# Reading a nanobody interface on a stress-response A/B barrel protein

The target is a stress-response A/B barrel domain-containing protein, and the sequence here may represent a single domain of it. The binder, a nanobody, addresses a helical surface where charged side chains lie beside small and hydrophobic ones.

Target sequence: MTIRNVVMWKLATEDPAERAEQAARIKAGLESLPAAVPEILSFEVGIDALFPGDNHDVVLIGDFADAEALQRYIDAPAHKEVAGYIRTVVGGRSAVDFEL

Starting nanobody: QVQLVETGGGLVQPGGSLRLSCTASGFIFFIYDMHWVRQAPGKGLEWLSSIMFITNATSYADSVKGRFTISRDNAKNTLYLQMNSLQPDDTAVYFCARSLLTAKPGPIGYWGQGTQVTVSS

In silico complex, binder last:
Amino acid sequence: MTIRNVVMWKLATEDPAERAEQAARIKAGLESLPAAVPEILSFEVGIDALFPGDNHDVVLIGDFADAEALQRYIDAPAHKEVAGYIRTVVGGRSAVDFEL
Amino acid sequence: QVQLVETGGGLVQPGGSLRLSCTASGFIFFIYDMHWVRQAPGKGLEWLSSIMFITNATSYADSVKGRFTISRDNAKNTLYLQMNSLQPDDTAVYFCARSLLTAKPGPIGYWGQGTQVTVSS
């Protein structure tokens, strides 16, 4: 029973240059995870193209075999490293985990 | 665990060249800004050069600008420092360093064990 994880982040900074650099670093870190975390069945990361500062800035869409696989990904050291950085820059987070 | 291992130091005559390497492990290398610093005998740490995430933009201390070149190979998790026109004042232990990832430019948070460079006749 595949779980789709969708997460969106809004960055706390109001400086456009900081926002762009932080979003790029988040995207690069997230895109490195499939090589390190075999539980990830698919991963797509997007940066808002049209309304930076107004919309959420980054979206992650990831698929996992079941809820237990998702939990192992959450606990993986590589995920914790990226999530740790995100926590230093994020102002808002929204997430949904649903069955496909 | 984070590891940075410097190699390539040694004894060189004035005017000579050396290439230092730093092999990184235990972290996602390519998302970090990376640095070289040195410590001469009896002195504090001196920042020498940085190479930025994504843009690979480089910066240098005035004392080494034009003589030293920082580079990285993300596929090999390796940072380099090419040192040319070495002088006795360049004698020091050289460290590869990694920034902490924070919302604002963070301090250097990790150093390797260092590699000795000695410039002497």

The site spans two stretches of the target, Glu18 to Leu33 and Ala78 to Val89, which face the nanobody's loops CDR1, CDR2 and CDR3. Numbering runs sequentially along each chain and follows no antibody scheme.

All structures and outcomes are computed rather than measured, with each effect reflecting how a model rates the predicted interface. Each step edits the template, meaning the best design so far, and is compared with it.

## 1. Leu101Tyr

In CDR3, Leu101 rests against the target's Arg25 and Tyr85. What happens if tyrosine takes its place?

The variant ranks worse, so leucine stays. The model cannot place this nanobody with confidence, leaving no new contacts to read. A larger, rigid ring may fit poorly against those two long side chains.

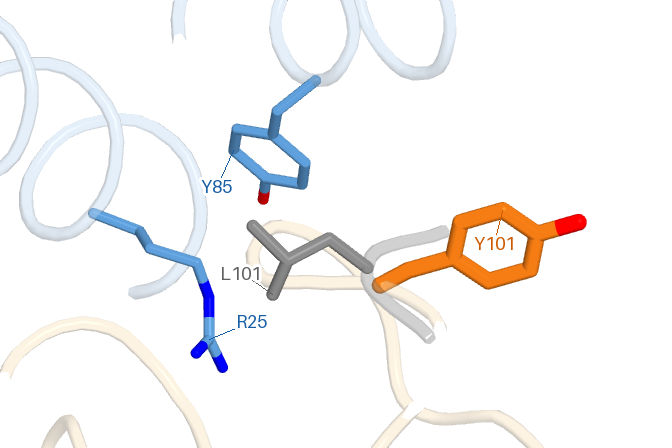
Leu101Tyr laid onto the template's pose near target Arg25 and Tyr85, with the old side chain gray, the new one orange and target residues blue. Only one of the repeated predictions is pictured each time, with dashes for its possible hydrogen bonds; a bond that most other predictions lack is treated as absent in the text.

## 2. Met52Arg

Met52, in CDR2, has no steady contact with the target. Does arginine make a difference here?

It is predicted to strengthen binding, and Met52Arg enters the template. Arg52 forms a salt bridge with target Glu21. It also comes near the positive target Arg25, but the attraction apparently outweighs that repulsion.

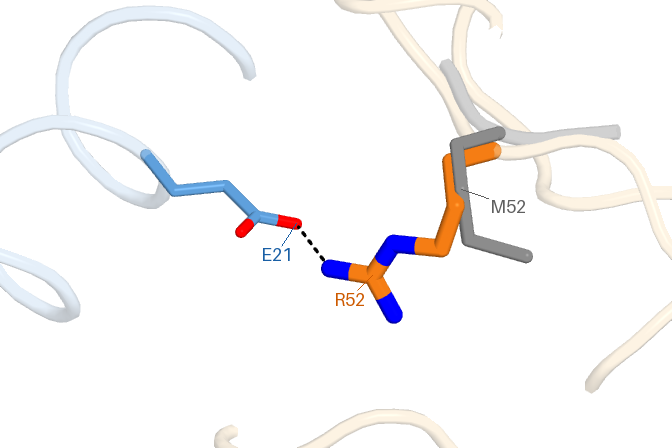
Met52Arg beside target Glu21.

## 3. Asp33Tyr + Lys104His

The binder's Asp33 and Lys104 form salt bridges with target Arg25 and Glu18, respectively. How do tyrosine and histidine fare in their places?

The pair ranks far worse and is dropped. No reliable binding arrangement emerges. Lost charge pairing or the bulk of the new rings could be responsible, and the two edits cannot be judged separately.

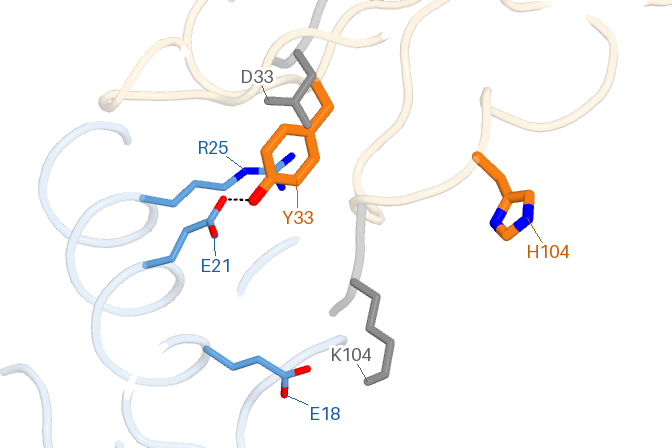
Asp33Tyr + Lys104His with target Glu18, Glu21 and Arg25.

## 4. Ala103Thr + Lys104Phe

In CDR3, Ala103 makes a backbone hydrogen bond to target Gln22, while its neighbor Lys104 pairs with target Glu18. What if they become threonine and phenylalanine?

Predicted binding weakens sharply, and the template stands. The variant's position on the target is uncertain. Phenylalanine cannot form a salt bridge, and branched threonine may crowd the loop. This step and the previous one both remove Lys104, which suggests, without proving, that its charge matters.

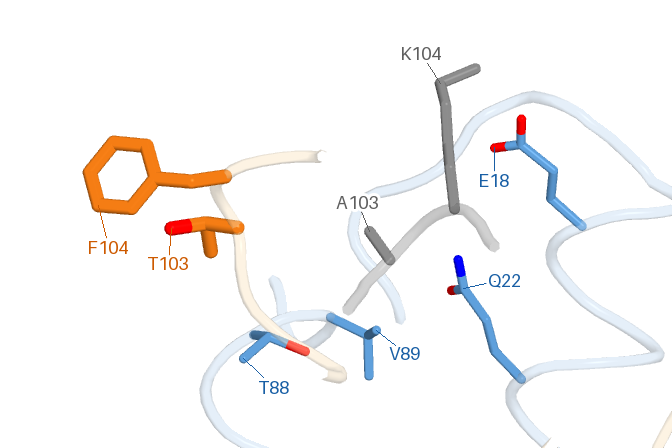
Ala103Thr + Lys104Phe laid onto the template's pose, with target Glu18, Gln22, Thr88 and Val89.

## 5. Ile31Val

Ile31 of CDR1 lies against target Ala28 and makes a backbone hydrogen bond to target Arg25. Valine is one carbon smaller. Does the interface notice?

It does: the design ranks far worse, and isoleucine is kept. The model finds no dependable fit. Since valine offers the same backbone, the likely cause is lost side-chain packing against the helix.

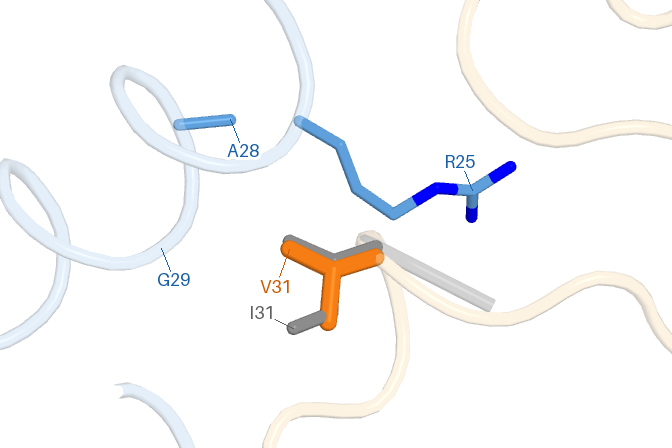
Ile31Val with target Arg25, Ala28 and Gly29.

## 6. Phe53Trp

Phe53, in CDR2, covers the target's Ala24, Arg25 and Ala28. What does tryptophan do on this patch?

It ranks better and joins Arg52 in the template. Trp53 lies against target Glu21, Ala24 and Arg25, and hydrogen-bonds to Glu21. Its ring probably suits the spot by combining a broad face with an NH donor that phenylalanine lacks.

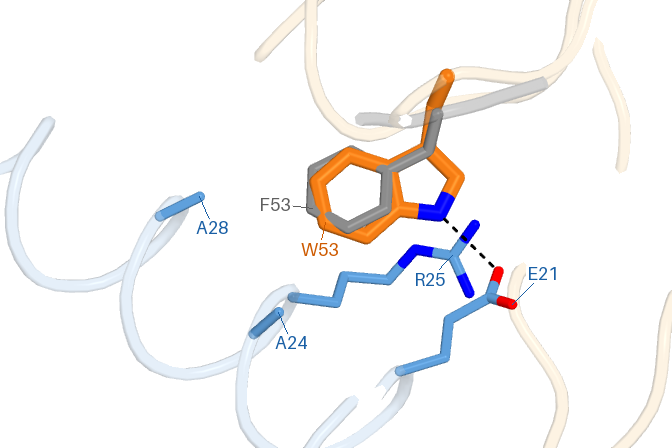
Phe53Trp with target Glu21, Ala24, Arg25 and Ala28.

## 7. Tyr32His

Tyr32 in CDR1 both leans on target Glu81 and hydrogen-bonds to it. How does histidine, another polar ring, compare?

Binding is predicted to weaken, so tyrosine remains. His32 only grazes Glu81, probably because it lacks tyrosine's reach. Elsewhere, binder Asp33 loses its salt bridge to target Arg25, while binder Lys104 gains packing against target Glu18.

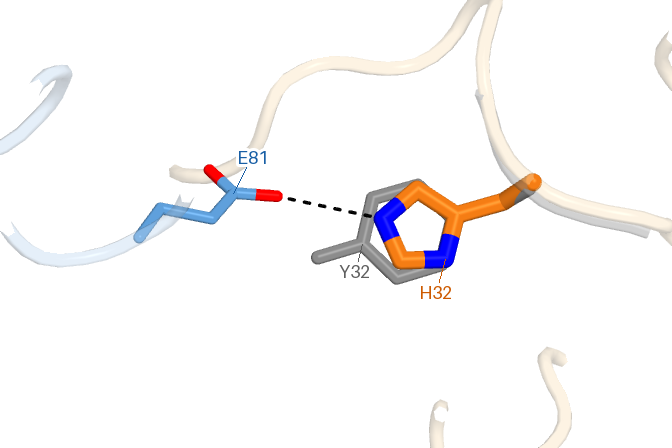
Tyr32His beside target Glu81.

## 8. Ile54Arg

Ile54 of CDR2 just brushes the target's Glu21 and Ala24. What comes of putting arginine there?

This variant ranks worse and is set aside. Arg54 settles against Ala24 but gains no salt bridge, and binder Trp53 loses its packing on Glu21. Another positive charge so near binder Arg52 may unsettle the loop's contacts.

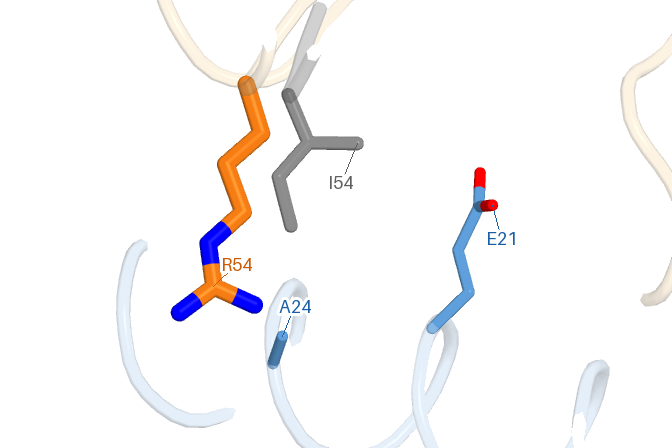
Ile54Arg with target Glu21 and Ala24.

## 9. Ile28Asn

In CDR1, Ile28 sits against target Glu81 and makes a backbone hydrogen bond to it. How does polar asparagine serve here?

It ranks worse, leaving Ile28 in place. Asn28 keeps the backbone bond and adds a hydrogen bond to target Ser32, but the packing on Glu81 disappears, as does that of binder Phe30 on Ser32. The new bond seems not to repay those losses, perhaps because polar groups must shed water to pair up.

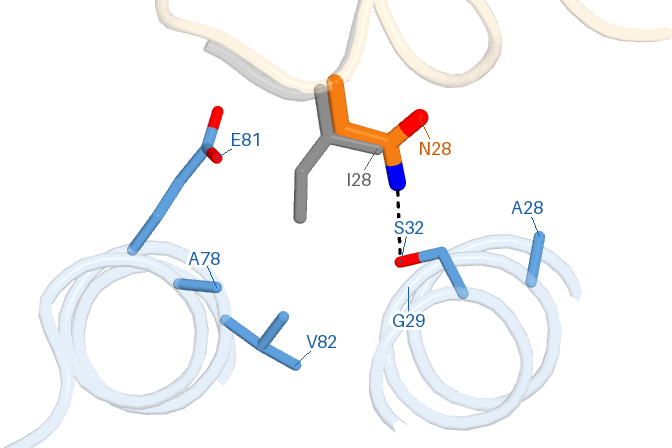
Ile28Asn with target residues including Ser32, Glu81 and Val82.

## 10. Thr102Val

Thr102, in CDR3, makes only light contact with target Tyr85 and Thr88. Valine exchanges its hydroxyl for a methyl group. Does that matter?

The ranking is about the same, and the template keeps threonine. Val102 merely skims those residues and target Arg25, suggesting that the hydroxyl contributes little and that a similar shape behaves similarly.

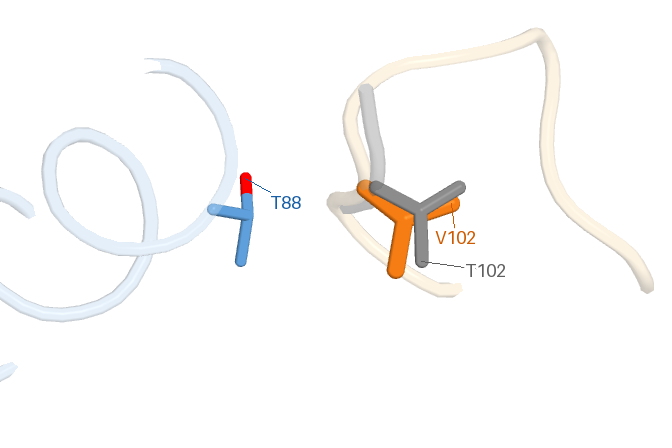
Thr102Val beside target Thr88.

## 11. Gly26His

Gly26 in CDR1 scarcely reaches target Glu81. What follows when it acquires a histidine side chain?

Predicted binding is essentially unchanged, and the edit is not carried forward. His26 makes no consistent target contact, so the added ring probably lies outside the interface.

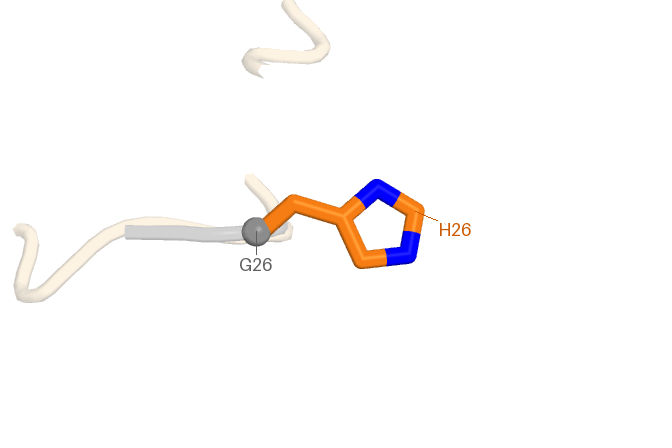
Gly26His, with no target residue close enough to be drawn.

## 12. Trp53Arg

Binder Trp53 lies across target Glu21, Ala24 and Arg25, with a hydrogen bond to Glu21. Arginine can also donate hydrogen bonds, and it carries a charge. How does it rank?

Far worse, so tryptophan stays. The model gives no trustworthy placement. Arginine might pair with Glu21, but it gives up the aromatic face and may be repelled by target Arg25 and binder Arg52.

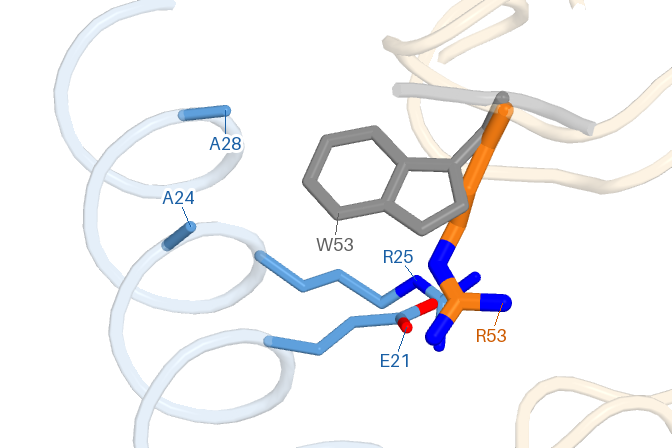
Trp53Arg laid onto the template's pose, with target Glu21, Ala24, Arg25 and Ala28.

## 13. Thr102Gly + Ala103Pro

In CDR3, Thr102 grazes target Tyr85 and Thr88, and Ala103 has its backbone bond to target Gln22. What do flexible glycine and rigid proline do together?

The design ranks far better, and both edits enter the template. Pro103 keeps the Gln22 bond and nestles against target Thr88 and Val89, while Gly102 makes only slight contact. Glycine may permit a turn that presents the proline ring to this patch, though the step isolates neither edit. The gain comes even though binder Asp33 loses its salt bridge to target Arg25.

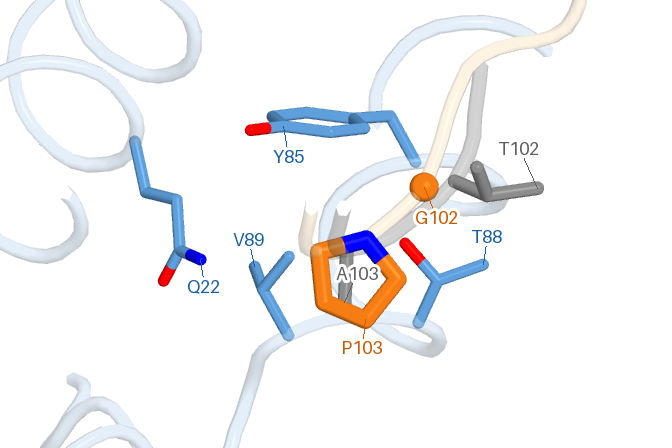
Thr102Gly + Ala103Pro with target Gln22, Tyr85, Thr88 and Val89.

## 14. Trp53Phe + Gly102Thr

Binder Trp53 now covers target Glu21, Ala24, Arg25 and Ala28, and binder Gly102 brushes target Tyr85, Thr88 and Val89. What if phenylalanine and threonine return while Pro103 stays?

Predicted binding weakens greatly, and the template holds. Phe53 loses the hydrogen bond and packing with Glu21, and Thr102 no longer reaches Val89. Binder Asp33 regains its bridge to Arg25, but binder Ile31 stops packing there, and binder Lys104 loses its bridge to target Glu18. The cost may therefore be spread across the loops.

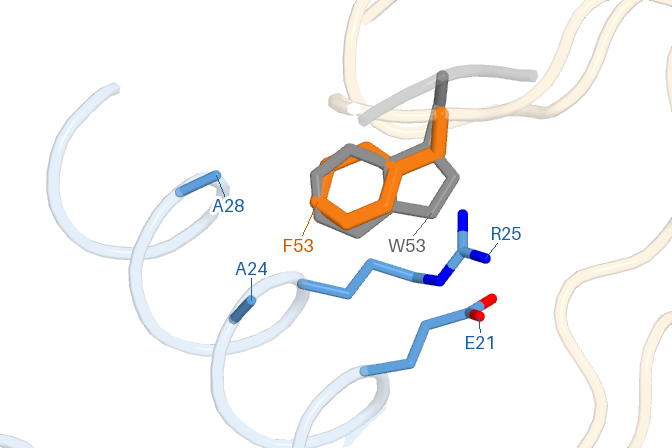
Trp53Phe, one edit of this pair, with target Glu21, Ala24, Arg25 and Ala28.

## 15. Trp53Phe

Binder Trp53 starts from the same contacts, including its hydrogen bond to target Glu21. What does phenylalanine do alone?

It ranks worse, and Trp53 is retained. Again the Glu21 contacts vanish, and target Arg25 regains its bridge with binder Asp33 while losing packing from binder Ile31. The bridge from binder Lys104 survives this time. The larger drop in step 14 thus points to a separate cost for threonine at 102, perhaps because the loop needs glycine's freedom beside proline.

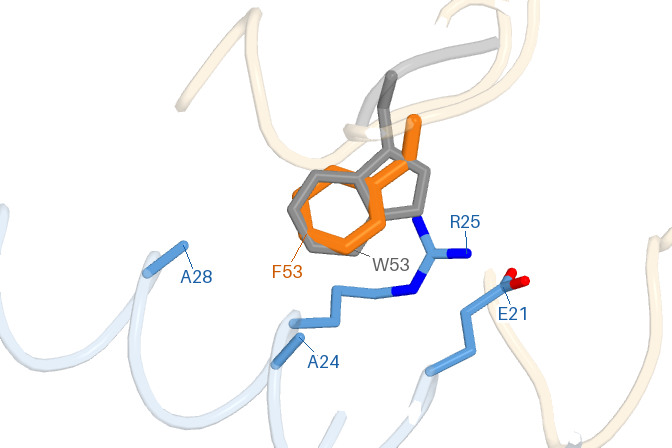
Trp53Phe with target Glu21, Ala24, Arg25 and Ala28.

## 16. Phe27Leu + Gly102His

Phe27 of CDR1 hardly meets target Glu81, and Gly102 of CDR3 only skims target Tyr85, Thr88 and Val89. How do leucine and histidine perform at these positions?

Together they rank far worse, and neither is kept. Leu27 still grazes Glu81, and His102 lightly touches target Arg25 and Tyr85. These contacts do not explain so large a drop. A change in the shape of either loop might.

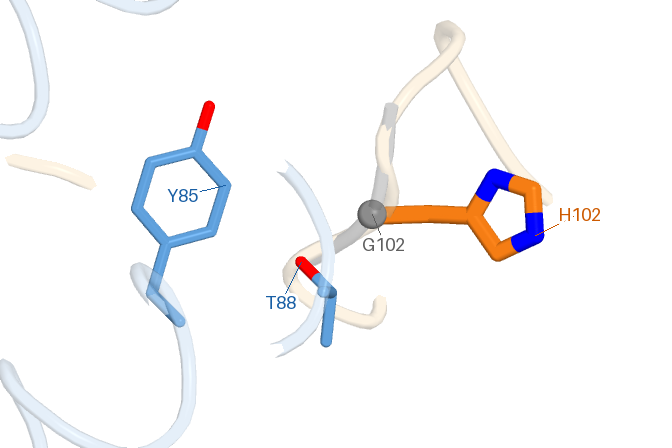
Gly102His with target Tyr85 and Thr88.

## 17. Phe30Ser + Ile54Leu

Phe30 in CDR1 rests on target Ala28 and Ser32, while Ile54 in CDR2 just reaches target Ala24. What is the net effect of serine at 30 and leucine at 54?

The pair is predicted to strengthen binding, and the template takes both. Ser30 has no steady target contact, but Leu54 fits against Ala24, and binder Ile31 gains packing on target Gly29. Leucine's branching may suit Ala24, or removing the ring may let CDR1 settle closer. Neither edit can be credited alone.

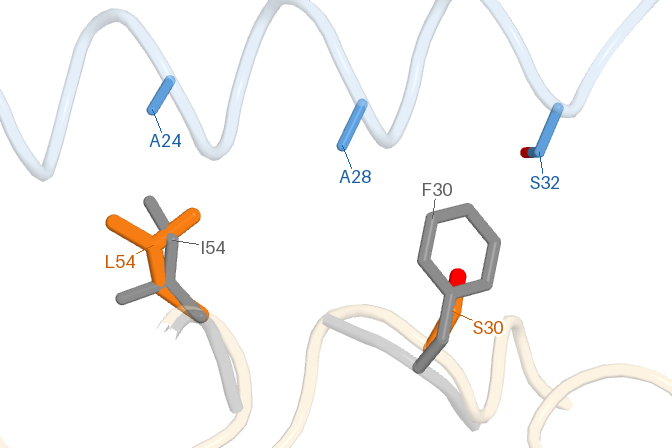
Phe30Ser + Ile54Leu with target Ala24, Ala28 and Ser32.

## 18. Trp53Phe + Ser99Asp

Binder Trp53 hydrogen-bonds to target Glu21 and spans the helix as far as Ala28, whereas Ser99 in CDR3 has no steady target contact. What happens with phenylalanine at 53 and aspartate at 99?

The variant ranks far worse and is discarded. Phe53 touches target Glu21, Ala24 and Arg25 without the hydrogen bond, and Asp99 finds no target partner. Binder Ile31 and Leu54 lose their packing on Arg25 and Ala24, respectively. The drop exceeds that of step 15, so aspartate may add a cost, although the templates differ.

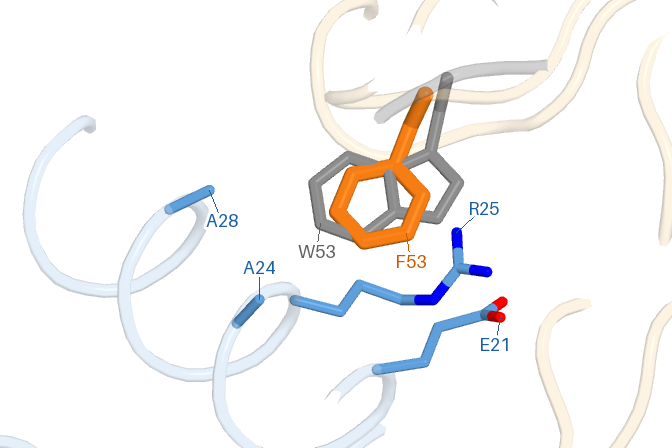
The Trp53Phe edit with target Glu21, Ala24, Arg25 and Ala28.

## What does this target want from a binder?

The best design of the series comes from step 17 and ranks far better than the start, with a confidently predicted interface. It carries Phe30Ser + Met52Arg + Phe53Trp + Ile54Leu + Thr102Gly + Ala103Pro.

Final nanobody: QVQLVETGGGLVQPGGSLRLSCTASGFIFSIYDMHWVRQAPGKGLEWLSSIRWLTNATSYADSVKGRFTISRDNAKNTLYLQMNSLQPDDTAVYFCARSLLGPKPGPIGYWGQGTQVTVSS

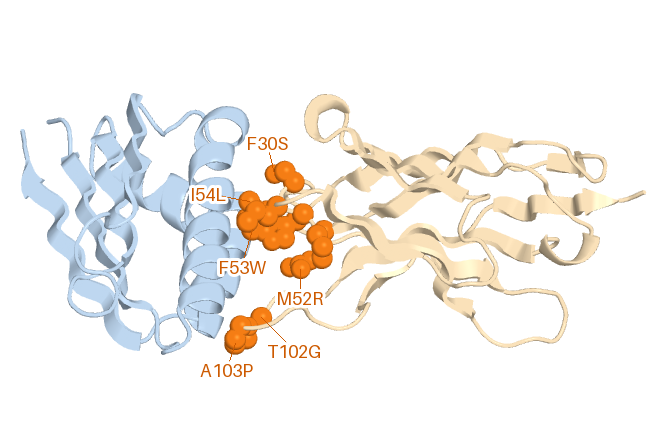
The whole final complex, with the target pale blue, the binder pale orange and side chains that differ from the start as orange spheres.

The predictions favor close hydrophobic packing along the target's Ala24, Arg25, Ala28 and Gly29, supplied by binder Ile31, Trp53 and Leu54. They also favor a partner for each glutamate at the site. Target Glu21 takes the charge of binder Arg52 and a hydrogen bond from Trp53, target Glu18 pairs with binder Lys104, and target Glu81 is held by binder Ile28 and Tyr32. In CDR3, the preferred arrangement sets Leu101 against target Arg25 and Tyr85, followed by Gly102 and Pro103, with the proline on target Thr88 and Val89.

On the binder, the predictions argue against shortening Ile31 or Tyr32, putting asparagine at 28 or tyrosine at 101, and adding a side chain at 102 beside the proline. Both paired edits that remove Lys104 also fare badly. Positive charge is favored where it finds a partner, as at 52, while arginine at 53 or 54 is predicted to weaken binding.